# Fitting a minibinder to 4-hydroxybenzoyl-CoA thioesterase

The surface in question, on 4-hydroxybenzoyl-CoA thioesterase from Pseudomonadota, centres on a strand that runs from hydrophobic residues into a pair of arginines. A helix lies nearby, along with a loop that mixes nonpolar and charged side chains. A 67-residue minibinder lays its first helix along the strand and its second against the loop.

Target sequence: MGYEGSRFVWPVRVYYEDTDAGGVVYYANYLRFLERARTEWLRHLGFEQDALMRDPGVLFAVRRVELDYLLPARFNDRLEVHSRIARLAGASLDFAQTVVRLDDGAELCRGRVRVACLRVDDLRPARLPAAIKRRLTTRED

Starting binder: HRVRERDDDVILLRSAVRQLLRSGEMGPERIIKILRKFAKRYPSPSVTAVVNEAIAKLRSNPRFFSH

Predicted starting complex, target first:
Amino acid sequence: MGYEGSRFVWPVRVYYEDTDAGGVVYYANYLRFLERARTEWLRHLGFEQDALMRDPGVLFAVRRVELDYLLPARFNDRLEVHSRIARLAGASLDFAQTVVRLDDGAELCRGRVRVACLRVDDLRPARLPAAIKRRLTTRED
Amino acid sequence: HRVRERDDDVILLRSAVRQLLRSGEMGPERIIKILRKFAKRYPSPSVTAVVNEAIAKLRSNPRFFSH
């Protein structure tokens, strides 16, 4: 985990619970791998999402997902989720995320995820906290 | 394969509900209040259904209402 160039990298091991009867990862579980990576990226930058709900009182919610499923992942594959910011706006951001298999370098899944920043108390759009915006656009920490 | 959800408000609401339910940062009464305020502001059958489902889950979960 950590950075490779401008990308944040999060490791994932495929367990039996992630796979169907045919031994390949369910489509929905790629979304879980992507979500873990986004969560861990914020954590790596010093932001706990539960703490953000207390102060400054915001949460991040998925507004849109586009995924291309390129190759199957199988039990015991060692994967990496590579994440970068594709677009940054005042109250939303787009993640570009890919899932790659370590053993052969194969790109298994490519996704674009739009996340909205919402005020916890009423779920209205809220501006991204400046500290988060700064840390997501710099790699020094 | 490409997967896309067409109702952005419902997708957003479901994601927000998941964050509220899983965070452990607030009790069920506060979450219900937030969800009801949202449903009053954006009254549609789809939004109301997601809100009602979430409220029902909160009320049926013994961990939220056990003493």
């Amino acid at each position: 985990m950590g950075y490779e160039g401008s990308r944040f990298v999060w490791p994932v091991r495929v367990y039996y619970e992630d796979t169907d009867a045919g031994g390949v990862v369910y489509y929905a579980n790629y979304l879980r791998f992507l979500e873990r990576a986004r969560t861990e990226w914020l954590r790596h930058l010093g932001f706990e999402q539960d703490a953000l709900m207390r102060d400054p009182g915001v949460l991040f919610a998925v507004r849109r997902v586009e995924l291309d499923y390129l190759l199957p992942a199988r039990f015991n594959d060692r994967l990496e989720v590579h994440s970068r910011i594709a677009r940054l706006a005042g109250a939303s951001l787009d993640f570009a995320q890919t899932v790659v298999r370590l053993d052969d370098g194969a790109e298994l899944c490519r996704g674009r995820v739009r996340v909205a920043c919402l005020r916890v108390d009423d779920l209205r759009p809220a501006r991204l906290p400046a500290a988060i915006k700064r840390r997501l656009t710099t790699r020094e920490d | 394969h490409r997967v896309r959800e067409r109702d952005d408000d419902v997708i957003l609401l479901r994601s927000a509900v998941r964050q509220l339910l899983r965070s452990g940062e607030m009790g069920p009464e506060r979450i219900i209040k937030i969800l009801r305020k949202f449903a009053k502001r954006y009254p549609s059958p789809s939004v109301t259904a997601v809100v009602n489902e979430a409220i029902a889950k909160l009320r049926s979960n013994p961990r939220f209402f056990s003493h």

Every structure and outcome here is a computed prediction, with no laboratory measurement behind it. Edits are always made to the best binder so far, the incumbent, which at first is the starting sequence.

## The first helix and the loop after it

Design 1. How would you categorise L13Y+Q19K+L20W: affinity-enhancing, affinity-reducing or affinity-neutral?

Result: Strongly affinity-reducing, by prediction. In the incumbent, Gln19 and Leu20 rest against target Leu59, while Leu13 grazes target Leu123. The edited binder cannot be placed reliably, so there are no new contacts to inspect. The larger aromatic side chains may crowd the interface, but no single edit can be blamed. The starting binder stays.

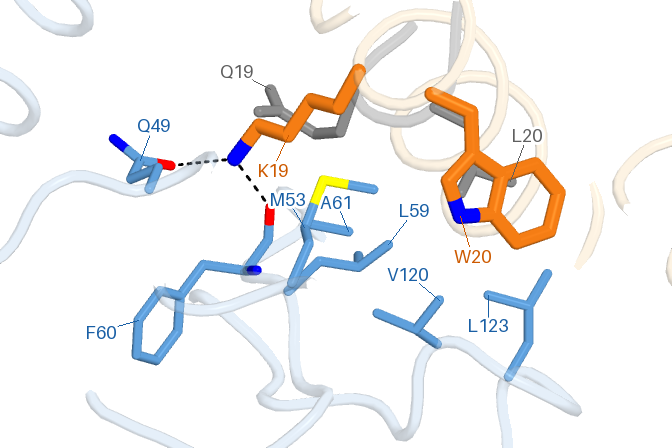
L20W and Q19K near target Met53, Leu59, Phe60 and Leu123, with old side chains gray, new ones orange and target residues blue. Only one of the repeated predictions is pictured each time, with dashes for its possible hydrogen bonds; the text goes by what most predictions agree on, which may be fewer bonds.

Design 2. If you try I11T+E25L, what outcome for binding do you anticipate?

Result: A predicted improvement. Binder Thr11 keeps the contacts that isoleucine makes with target Val62 and Arg63. Binder Glu25 forms a salt bridge with target Arg54 but also sits close to the negative Asp50, whereas its replacement, leucine, lies against target Met53 and Arg54. Trading charge repulsion for nonpolar packing plausibly helps, though neither edit is tested alone. This design becomes the incumbent.

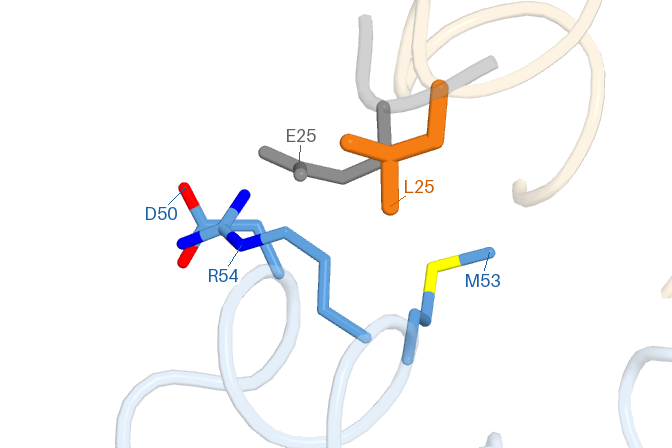
E25L beside target Asp50, Met53 and Arg54.

Design 3. Does the D8E+D9N+M26L variant enhance binding?

Result: Yes, it enhances modelled binding. Beforehand, binder Asp8 and Asp9 form salt bridges with target Arg64 and Arg63, respectively. Afterwards, the longer Glu8 lies against both arginines and Asn9 only brushes Arg63. Binder residue 26 skims target Val120 either way. With salt bridges lost, the contacts do not readily explain the gain. All three edits carry forward into the new incumbent.

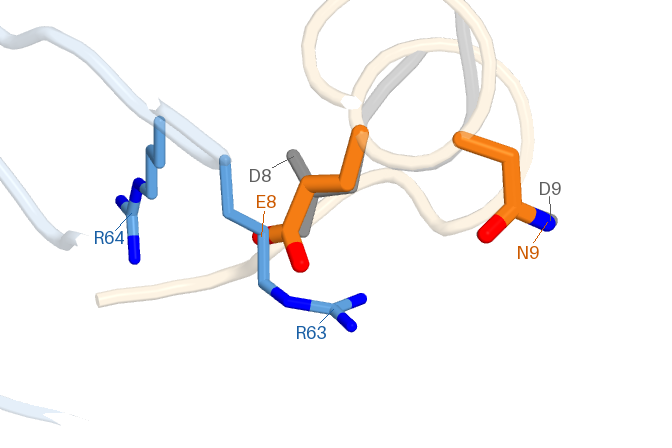
D8E and D9N beside target Arg63 and Arg64.

## Along the target strand and out to the periphery

Design 4. What does A16M+R30L do to binding?

Result: It is predicted to impair binding severely. Binder Ala16 sits against target Leu123, and methionine there reaches Leu118 as well. Meanwhile, leucine at binder position 30 gives up arginine's salt bridge to target Asp121. Methionine may be too large for a snug site, although this design cannot separate crowding from the lost charge pair. Both edits are dropped.

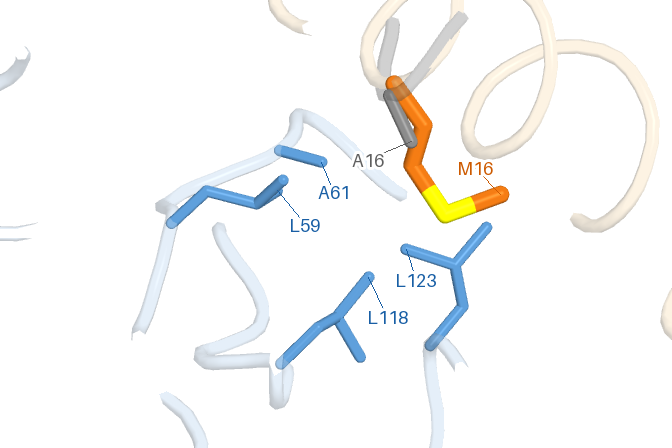
A16M among target Leu59, Ala61, Leu118 and Leu123.

Design 5. Does R4E+L12A favour binding or disfavour it?

Result: Neither, the prediction suggests, so the incumbent stays. Binder residue 4 has no lasting contact before or after. Shortening binder Leu12 loses packing with target Ala61 and Leu118, but preserves contact with Arg63 and a backbone hydrogen bond to Val62. Binder Glu8 gains salt bridges to target Arg63 and Arg114, which may compensate.

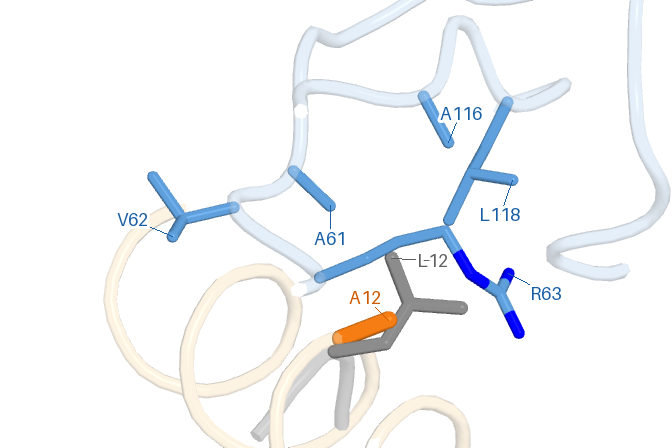
L12A near target Ala61, Val62, Arg63 and Leu118.

Design 6. Which way does affinity move with L12A+L21V+S44T?

Result: Computed affinity stays about where it is, and the edits are set aside. Binder Ala12 again keeps the hydrogen bond to target Val62, as makes sense for a bond between backbones. Binder positions 21 and 44 do not engage the target in either form.

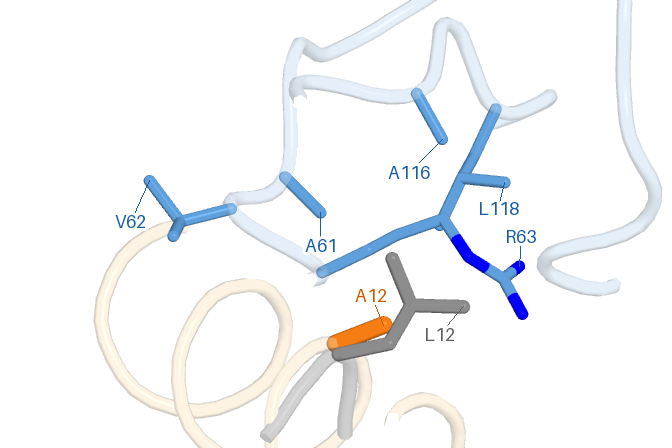
L12A with target Ala61, Val62, Arg63, Ala116 and Leu118.

Design 7. Is R4E+F64P affinity-enhancing, affinity-reducing or affinity-neutral?

Result: Affinity-neutral, as modelled. Both positions lie in binder loops without a stable hold on the target, before or after, which probably explains why a charge reversal and a proline matter so little. The incumbent remains.

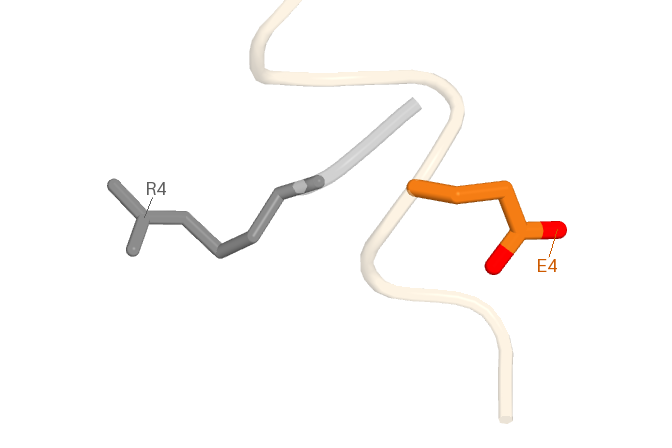
R4E, with no target residue near enough to draw.

Design 8. What would you anticipate for binding from R4E+V51A?

Result: Essentially no predicted change. This time binder Glu4 finds a salt bridge with target Arg64, while position 51, in the binder's third helix, stays out of contact. An exposed charge pair competes with water and may be worth little. Neither edit is kept.

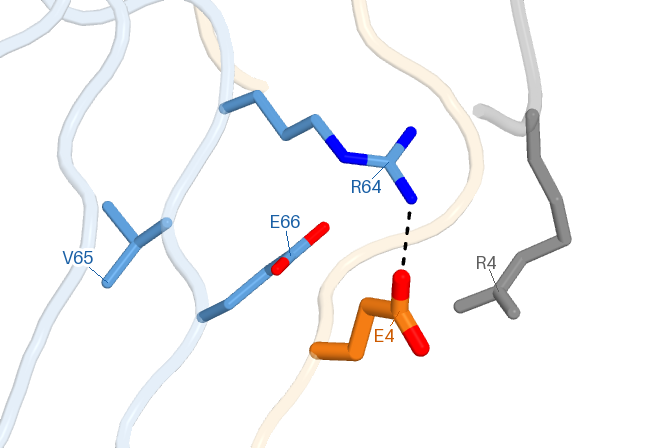
R4E near target Arg64, Val65 and Glu66, with the old binder laid onto the new pose.

## Around target Leu59 and the Val120 loop

Design 9. Does L20M+S60A enhance binding?

Result: No, expected binding is about the same. Binder Leu20 rests on target Leu59, whereas methionine lightly touches target Met53, Leu59 and Leu123. One flexible hydrophobic side chain seems able to stand in for another. Binder position 60 remains off the interface, and the incumbent holds.

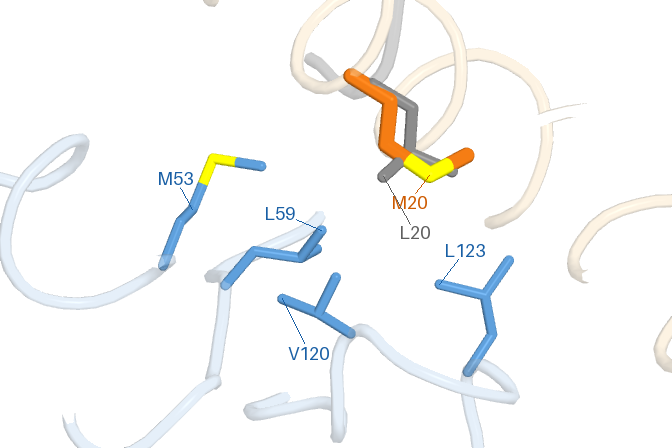
L20M among target Met53, Leu59, Val120 and Leu123.

Design 10. Can you explain what R30E+V51A+N61G does to binding?

Result: It leaves predicted binding essentially unchanged, and is not carried forward. Binder Glu30 loses arginine's salt bridge to target Asp121, and the other two positions make no steady contact either way. That bridge therefore looks dispensable, making A16M the likelier culprit in design 4, though leucine at position 30 could have a cost of its own.

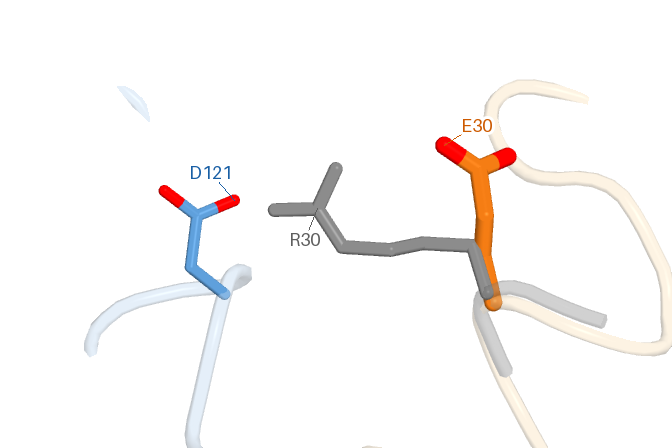
R30E near target Asp121.

Design 11. Is binding favoured or disfavoured by L13P+L26V?

Result: Heavily disfavoured, in the prediction. The contacts hardly explain it: binder position 13 loses a glancing touch with target Leu123, and position 26 still skims target Val120. Proline lacks the backbone hydrogen that a helix needs, so it may disturb the binder's first helix. The incumbent is retained.

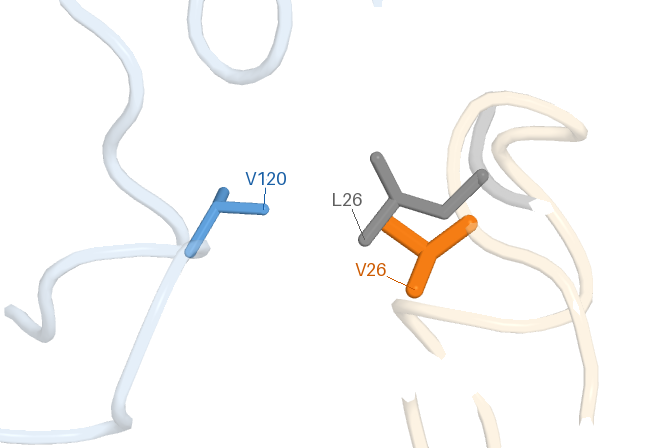
L26V beside target Val120.

Design 12. In which direction does R2N+L20R+R30K move affinity?

Result: Sharply downward, as computed. Binder Arg20 keeps leucine's contact with target Leu59 and adds Met53 and Val120, but brings a charge among these nonpolar side chains. Binder Lys30 loses the bridge to target Asp121, and position 2 has no lasting contact in either form. Since design 10 tolerates losing that bridge, burying the Arg20 charge is the more plausible cause. The edits are discarded.

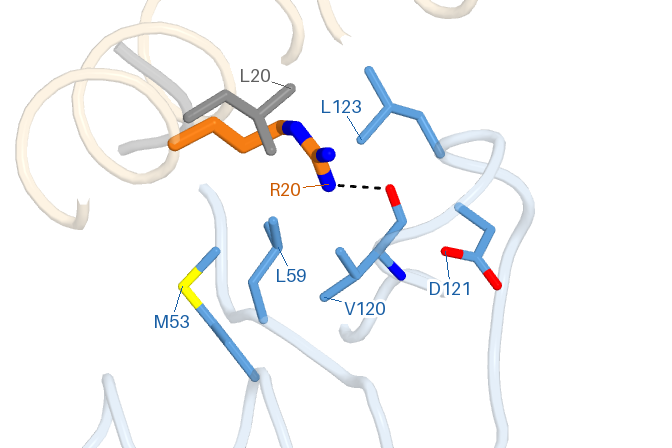
L20R among target Met53, Leu59, Val120, Asp121 and Leu123.

## Across the binder's contact face

Design 13. Where does H1Y+E8V+F38I belong: affinity-enhancing, affinity-reducing or affinity-neutral?

Result: Affinity-reducing, by a large predicted margin. Binder residue 1 has no steady partner before or after. Binder Val8 loses glutamate's packing against target Arg63 and Arg64, and Thr11 slips off target Val62. Binder Ile38 meets target Leu123 as phenylalanine does, but binder Ile34 loses target Asp122 and Leu123. Both helices appear to loosen, and the blame cannot be divided. The incumbent stands.

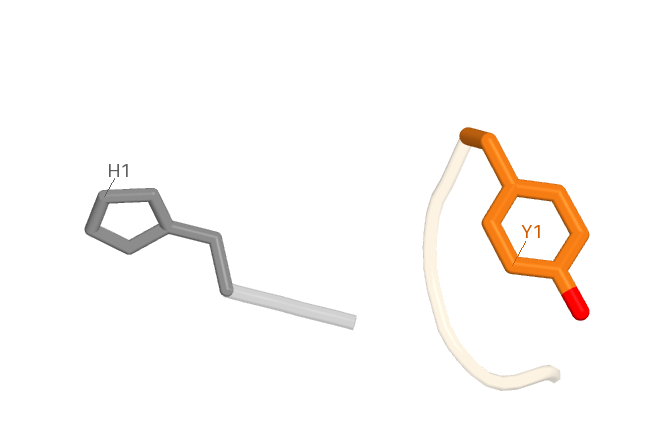
H1Y, with the old binder laid onto the new pose and no target residue close enough to draw.

Design 14. If you combine L12A+L20M, what do you expect for binding?

Result: Virtually no change in the model, so neither edit is adopted. Binder Ala12 gives up target Ala61 and Leu118, and Met20 only brushes target Leu59 and its neighbours. Polar contacts may make up the difference, as binder Glu8 pairs with target Arg63 and Arg114, and binder Asn9 hydrogen-bonds to that same Arg63.

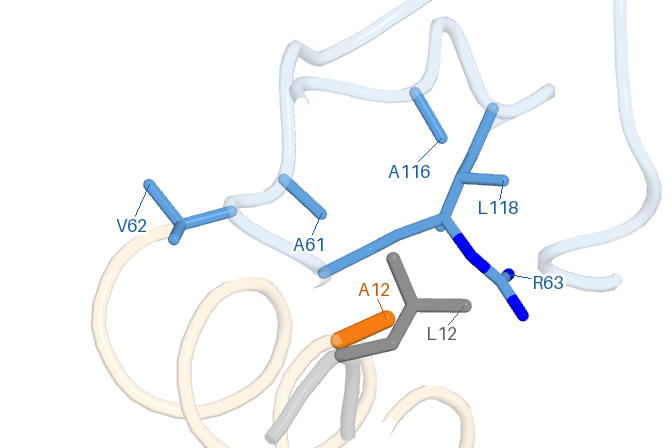
L12A facing target Ala61, Val62, Arg63 and Leu118.

Design 15. Does the R4E+Q19T+L20M variant enhance binding?

Result: No, predicted binding is practically unaltered. Binder Gln19 hydrogen-bonds to the backbone of target Phe60, while threonine instead leans on target Leu59. Binder residue 20 shifts from target Leu59 to Leu123, and residue 4 stays unengaged. The exchanges appear to balance, and the incumbent stays.

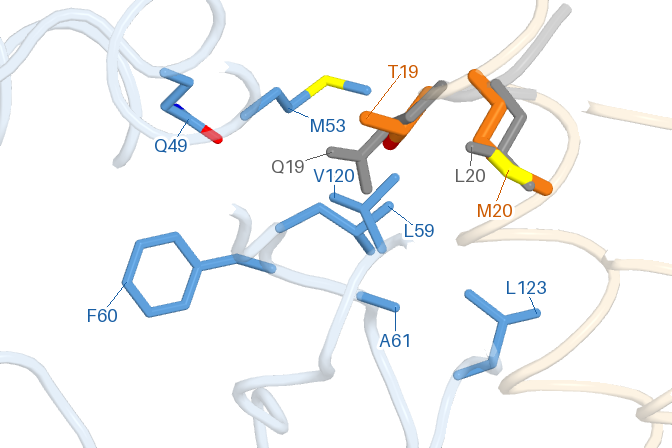
Q19T and L20M near target Met53, Leu59, Phe60 and Leu123.

Design 16. What does L12A+L20M+L21V do to binding?

Result: It leaves computed binding much as it is. Binder Ala12 sheds packing but keeps its backbone bond to target Val62, Met20 trades target Leu59 for Leu123, and position 21 remains out of contact. Binder Ala16 now meets target Leu59, perhaps filling in. These edits are not kept.

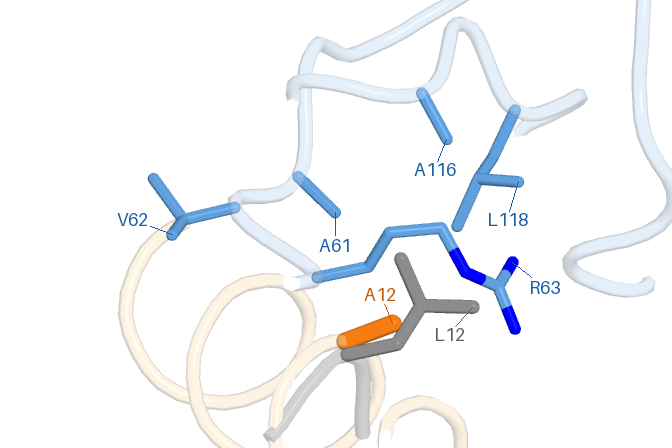
L12A alongside target Ala61, Val62, Arg63, Ala116 and Leu118.

## The whole interface

The best binder overall is design 3, which carries D8E+D9N+I11T+E25L+M26L and is predicted to bind better than the start.

Final binder: HRVRERDENVTLLRSAVRQLLRSGLLGPERIIKILRKFAKRYPSPSVTAVVNEAIAKLRSNPRFFSH

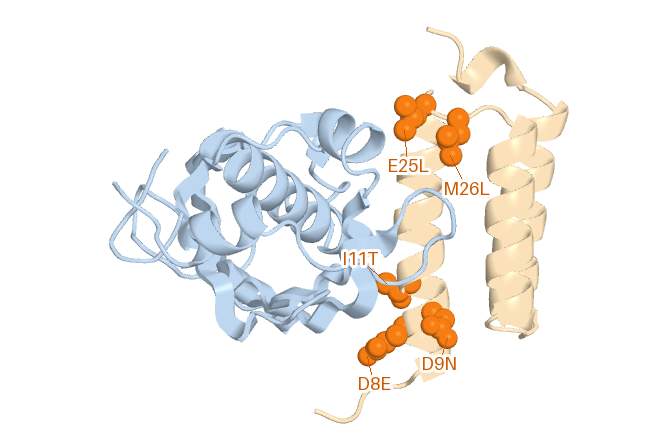
The final complex, with the target pale blue, the binder pale orange and side chains that differ from the start as orange spheres.

What does this target want from a binder? The predictions favour an unbroken first helix along its strand, with binder Leu12 and Ser15 hydrogen-bonding to the backbone of target Val62. They favour Glu8 against target Arg63 and Arg64, and nonpolar Leu25 against target Met53 and Arg54, although each arrives with other edits. Binder position 16 appears to suit a small side chain, and position 20 a hydrophobic one such as leucine or methionine. On the second helix, hydrophobic Ile34 and Phe38 cover target Leu123.

The predictions tolerate alanine at binder position 12, threonine at 19 and loss of the Arg30 salt bridge. On the evidence of combined edits, they argue against proline within the first helix, extra bulk at 16, arginine or tryptophan at 20, and replacing Glu8 and Phe38 together with smaller, branched side chains.